An arginine on the last strand of the target, almost at its C-terminus, sits in the middle of the site, where the heavy and light chains of an antibody Fv both reach it. The target is the ribosomal processing cysteine protease Prp from Erysipelotrichaceae, or possibly one domain of it. All structures here are models, and every gain or loss in binding is computed rather than measured.

Target: MIYVYLNQKDRQIGSVKITGHADSTTETLDLVCAEVSAVSVGILNAIDTLCEGSCLIQMESGFVSIEVQSNSDTLQIILKTLVIQLETIINTNKKYIKMIRREV

Starting Fv: VH: EVQLVESGGGLVQPGGSLRLSCAASEITKKPDEMRWVRQAPGKGLEWVSDIDDSGDAVYADSVKGRFSISRDNSKNTMYLQMSDLRAEDTAVYYCARDLHEEFPGMDVWGQGTTVTVSS VL: DIQMTQSPASLSASVGDRVTISCQASQDISDLLNWYQHKPGRAPKLLIFDNDNLHTGVPSRFSGSGSGTHFTLTISSLQPEDIATYYCLQGYKTPLTFGGGTKVEIK

Binder residues carry H: or L: and are numbered sequentially along each chain, not by an antibody scheme. Target residues have no prefix.

The arginine is R102, and in the starting design it forms salt bridges with H:E33 and H:D52. CDR-H2 also engages K17, CDR-H3 lies over Y3, Y5 and I100, and the light chain meets K98 and hydrogen-bonds to the backbone around R101. This design is the current lead until another outranks it.

H:E102V+H:P104V is predicted to bind more weakly than the start. In CDR-H3, the proline rests on Y3, Y5 and I100, whereas valine keeps only I100. Position H:102 is marginal with either residue. The pose shifts, and H:D53 loses its salt bridge to K17. The proline ring may both suit the tyrosines and hold the loop in shape.

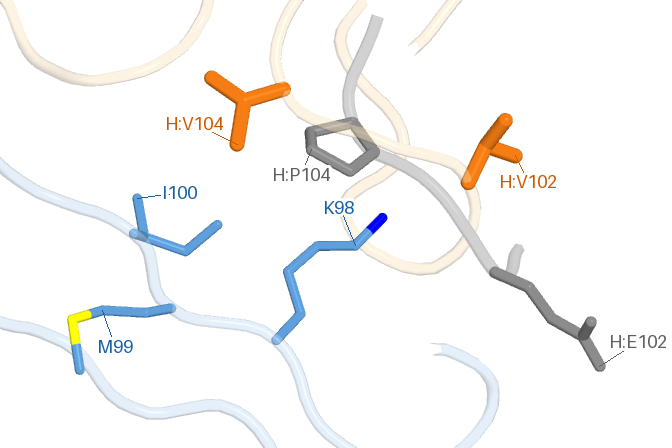
H:P104V and H:E102V near K98, M99 and I100, with old side chains gray, new ones orange and target residues blue. In every panel, a dashed line is a polar contact in that particular model; the text goes by what most predictions agree on, which may be fewer bonds.

With L:D31W+L:T94K, predicted binding is greatly reduced. No reliable pose emerges, so only the old contacts offer clues. L:D31 in CDR-L1 pairs with K98, which tryptophan cannot do by charge. L:T94 in CDR-L3 bonds to the backbone of R101 and E103 and lies against R102, where a lysine might be repelled.

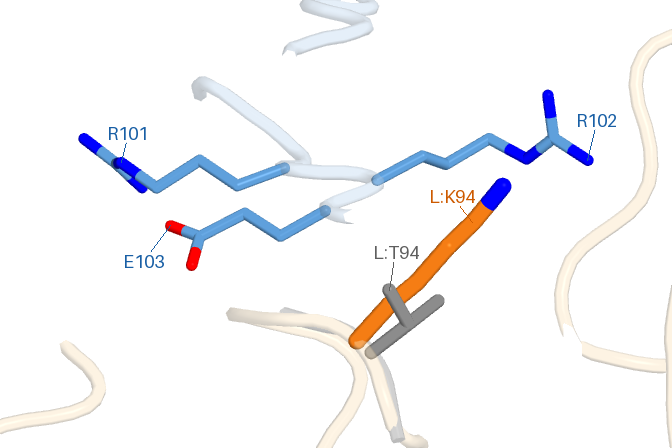
L:T94K, overlaid on the earlier pose beside R101, R102 and E103.

H:D53K+L:G91S ranks worse than the current lead. Reversing the charge in CDR-H2 replaces a salt bridge to K17 with no lasting contact, and neighbouring H:D52 loses K17 too. Serine at L:91 only grazes I100, as glycine does, so the weakened acidic patch is the likelier cause.

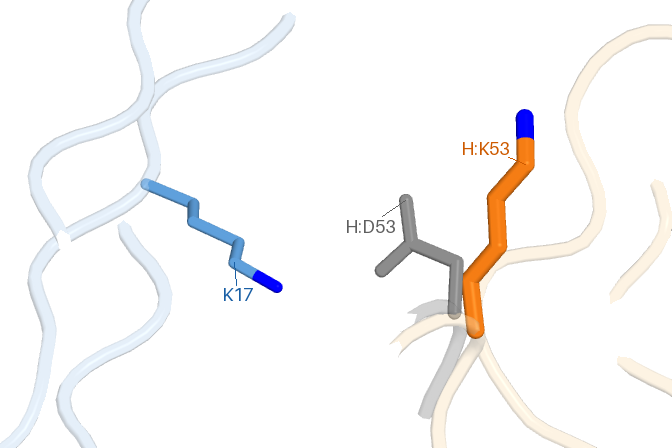
H:D53K and the target's K17.

H:E102D+L:Y92R is a far poorer predicted binder. The shorter acid at H:102 stays on the fringe of M1 and Y3. In CDR-L3, arginine keeps the main-chain hydrogen bond to R101 but loses the tyrosine's packing against it. An aromatic ring is plausibly a better neighbour for R101 than another positive charge.

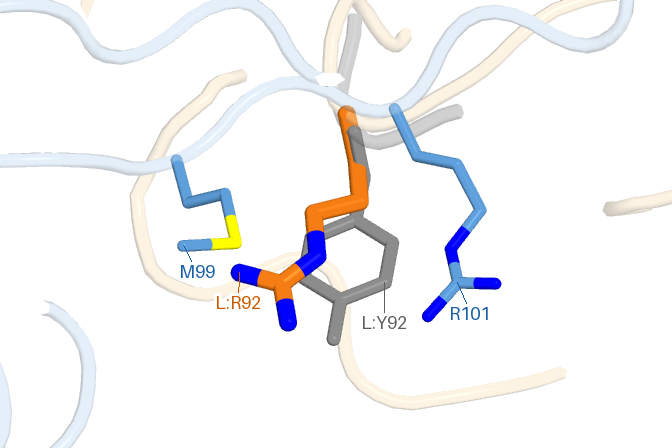
L:Y92R near M99 and R101.

H:D53W+H:S54Q is inferior by the score. Tryptophan trades the K17 salt bridge for packing on Y5 and K17, while glutamine keeps the serine's hydrogen bond to K17 but drops the one to E67. H:D56 picks up a bridge to K17, but H:D52 loses N7 and H:F103 leaves Y3. The added bulk apparently does not repay the disturbed polar network.

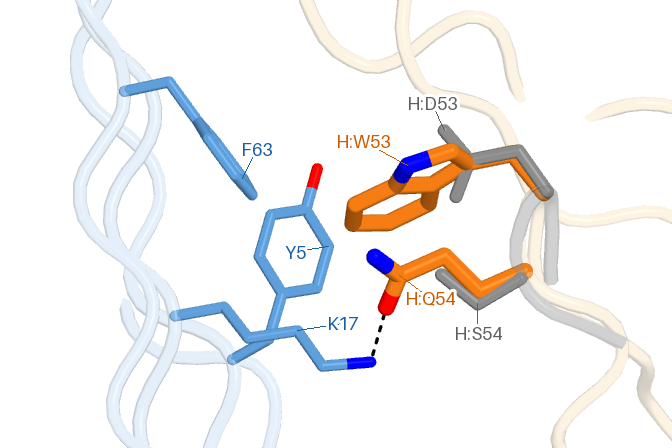
H:D53W and H:S54Q with Y5, K17 and F63.

Predicted binding falls steeply with H:D53E+H:V58T, and the complex cannot be placed with confidence. Both CDR-H2 swaps look mild: one lengthens the acid that pairs with K17, and the other adds polarity where valine touches R102 and V104. Without a trustworthy pose, the size of the loss is unexplained.

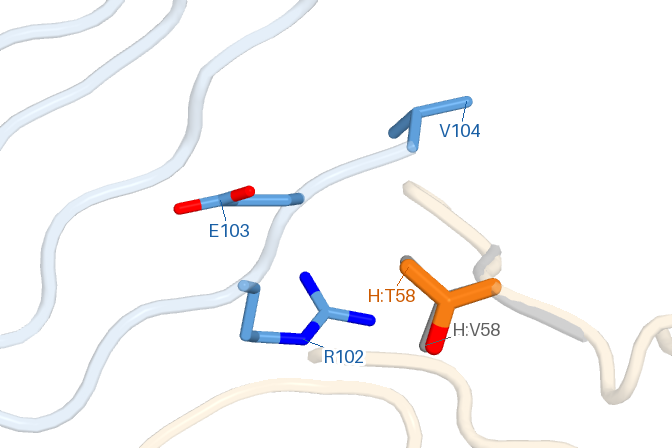
H:V58T, overlaid on the earlier pose beside R102, E103 and V104.

L:L32E+L:T94K ranks far worse, also without a dependable pose. Glutamate might seem to suit K98, but it replaces a CDR-L1 leucine that packs against that lysine. L:T94K has now appeared in both of the light-chain pairs that leave the pose uncertain, which makes it the suspect, although it is never tested alone.

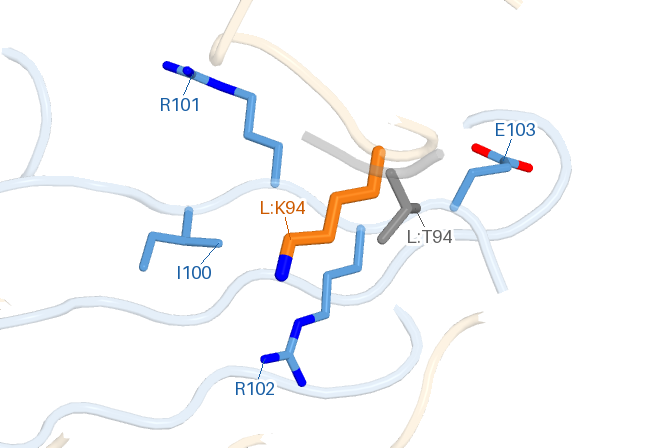
L:T94K beside I100, R101, R102 and E103.

H:D52H+H:E101L is predicted to bind more weakly. The aspartate links N7, K17 and R102, while histidine gives these up to pack against and hydrogen-bond to Y5. The pose moves, and H:D53 and H:S54 both let go of K17. H:101 has no stable contact before or after, which points to the value of an acid between the two basic residues.

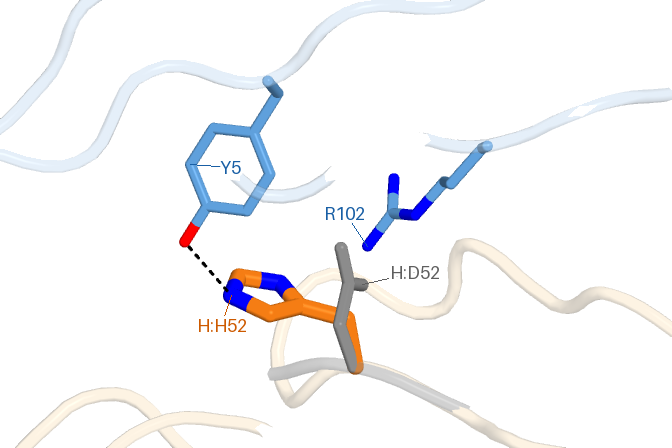
H:D52H with Y5 and R102.

H:E102I+L:K93R is a poorer predicted binder than the current lead. Isoleucine merely brushes Y3, and nearby H:P104 loses its packing there, though H:F103 gains I100. Arginine at L:93 still lies against R101, as lysine does, but brings its positive charge close. Either repulsion or a disturbed CDR-H3 could be responsible.

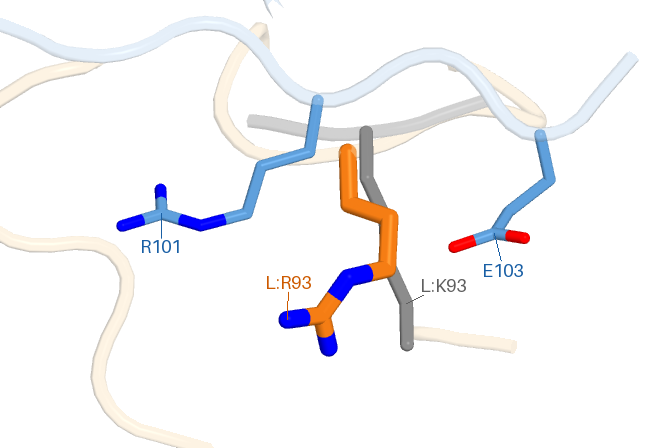
L:K93R near R101 and E103.

With L:S30N+L:G91L, predicted binding is improved, and this becomes the current lead. Asparagine in CDR-L1 packs on K98, where serine has no regular contact. Leucine at L:91 hardly touches I100 itself, but L:L32 now packs there, while H:H100 gains Y5 and H:D56 gains V104. Closer packing may outweigh the K17 contacts lost by H:D52 and H:S54, though the credit cannot be split between the swaps.

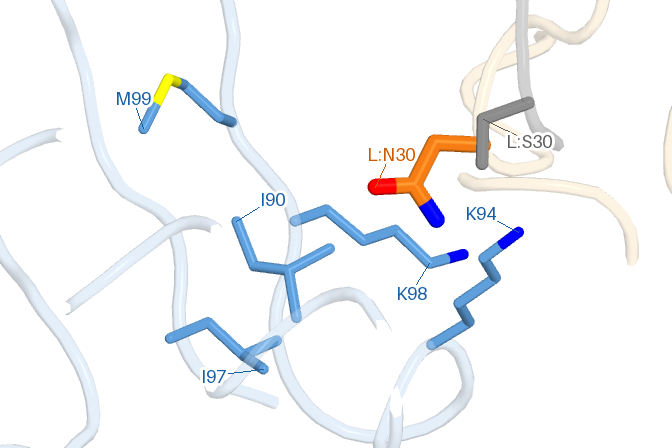
L:S30N with K94, I97, K98 and M99.

H:V58A+H:F103Q is superior by the score and takes over as the current lead. Alanine keeps V104 but no longer reaches R102, and glutamine gives up the phenylalanine's packing on Y3. L:Y92 also loses a hydrogen bond to R101. These losses do not explain the gain, but they suggest that neither hydrophobic side chain is essential.

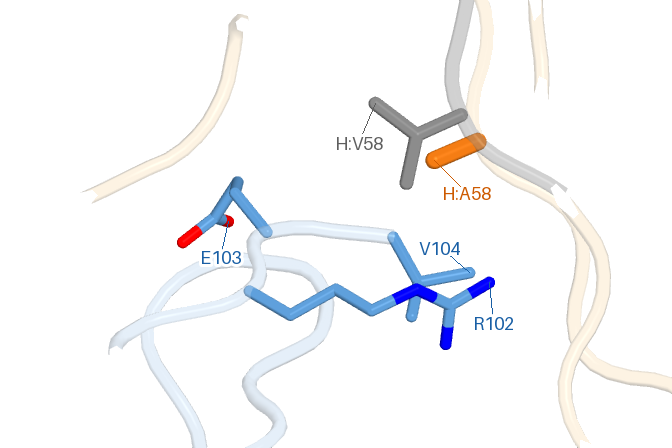
H:V58A beside R102, E103 and V104.

H:P104I+L:L32I is predicted to bind much more weakly than that lead. Isoleucine at L:32 preserves the packing on K98 and I100, although L:N30 slips off K98. At H:104, isoleucine loses the proline's hold on both Y3 and I100. As with valine earlier, a branched side chain seems a poor substitute for the ring.

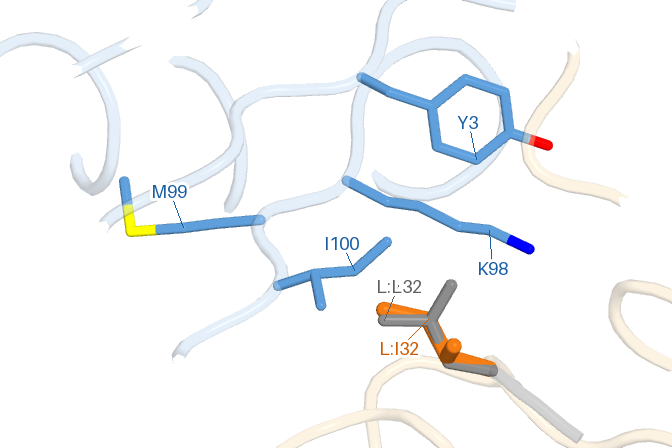
L:L32I with Y3, K98, M99 and I100.

L:D50A+L:Y92F ranks worse. Phenylalanine keeps both the packing and the backbone bond with R101. In CDR-L2, however, alanine surrenders the aspartate's hydrogen bond to Y3 and salt bridge to K98, and scarcely reaches either residue. That is the more probable cost, and new CDR-H1 contacts with F63, Y5 and R102 do not offset it.

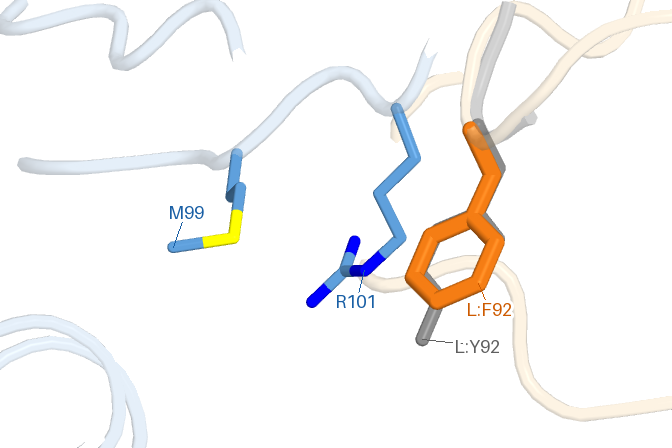
L:Y92F near M99 and R101.

H:D56N+H:D98S is predicted to bind more tightly and becomes the current lead. Asparagine keeps the backbone hydrogen bond to R102, leaves V104, packs on N7 and hydrogen-bonds to E67. An amide can donate a bond to that glutamate, which an aspartate would tend to repel. Salt bridges from H:E33 to R102 and H:D52 to K17 return, though H:D52 loses N7. H:98 has no persistent target contact with either residue, but an indirect contribution remains possible.

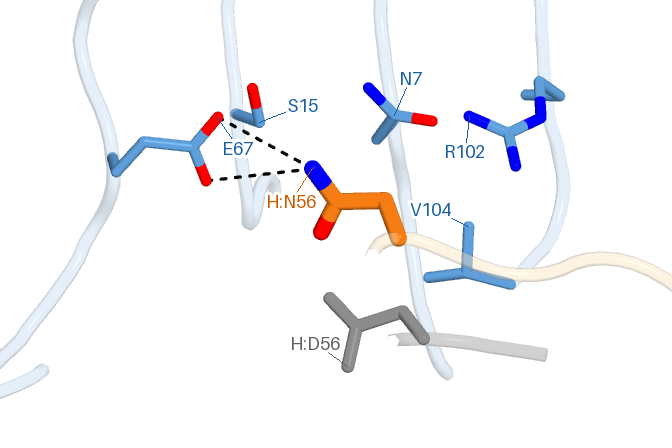
H:D56N among N7, S15, E67, R102 and V104.

H:E33R+H:H100W is far inferior by the score. In CDR-H1, the salt bridge to R102 gives way to a like-charge encounter, and H:R35 also ends up near that arginine. Tryptophan in CDR-H3 packs on Y5, K17 and T19 but loses the histidine's backbone hydrogen bonds with Y5 and T19. Both repulsion and the lost bonds may contribute.

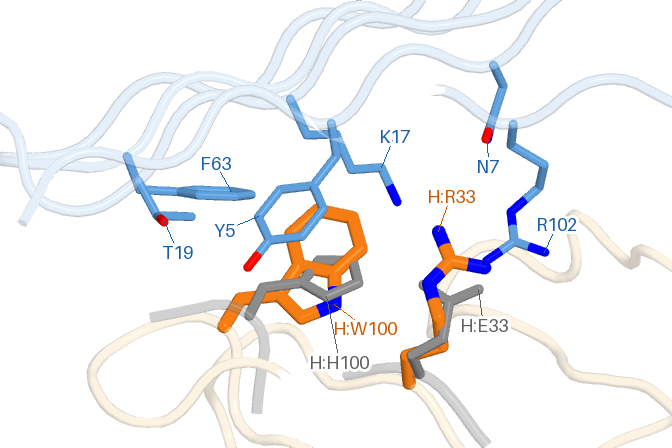
H:E33R and H:H100W with Y5, K17, T19 and R102.

The best design overall carries L:S30N+L:G91L, H:V58A+H:F103Q and H:D56N+H:D98S. It ranks far better than the start, and its interface is predicted with confidence.

Final Fv: VH: EVQLVESGGGLVQPGGSLRLSCAASEITKKPDEMRWVRQAPGKGLEWVSDIDDSGNAAYADSVKGRFSISRDNSKNTMYLQMSDLRAEDTAVYYCARSLHEEQPGMDVWGQGTTVTVSS VL: DIQMTQSPASLSASVGDRVTISCQASQDINDLLNWYQHKPGRAPKLLIFDNDNLHTGVPSRFSGSGSGTHFTLTISSLQPEDIATYYCLQLYKTPLTFGGGTKVEIK

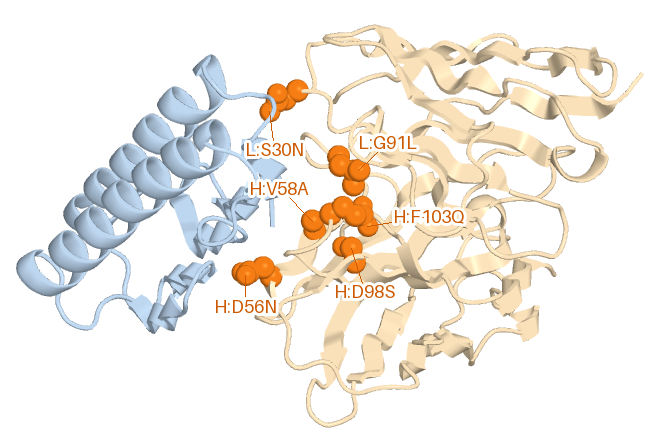
The final complex, with the target pale blue, the binder pale orange and side chains that differ from the start as orange spheres.

The predictions favor a binder that meets this site's basic residues with well-placed acids: H:E33, H:D50 and H:D52 for R102, and H:D52 and H:D53 for K17. Beside E67, they favor small neutral hydrogen-bonding side chains, as in H:S54 and H:N56. The patch of Y3, Y5 and I100 suits proline at H:104, with H:H100 bonding to Y5 and T19.

On the light chain, the favored arrangement has L:D50 at Y3 and K98, L:L32 against K98 and I100, and L:N30 reaching K94 and K98. An aromatic ring at L:92 lies on R101, and L:Y92 and L:T94 together pair with the target's backbone.

The predictions argue against adding positive charge near K17, R101 or R102, replacing H:P104 with a branched residue, or trading polar contacts for bulk. Even the peripheral H:E102 is replaced only in designs that rank worse. Because every swap comes with a partner, these preferences are inferences from paired changes.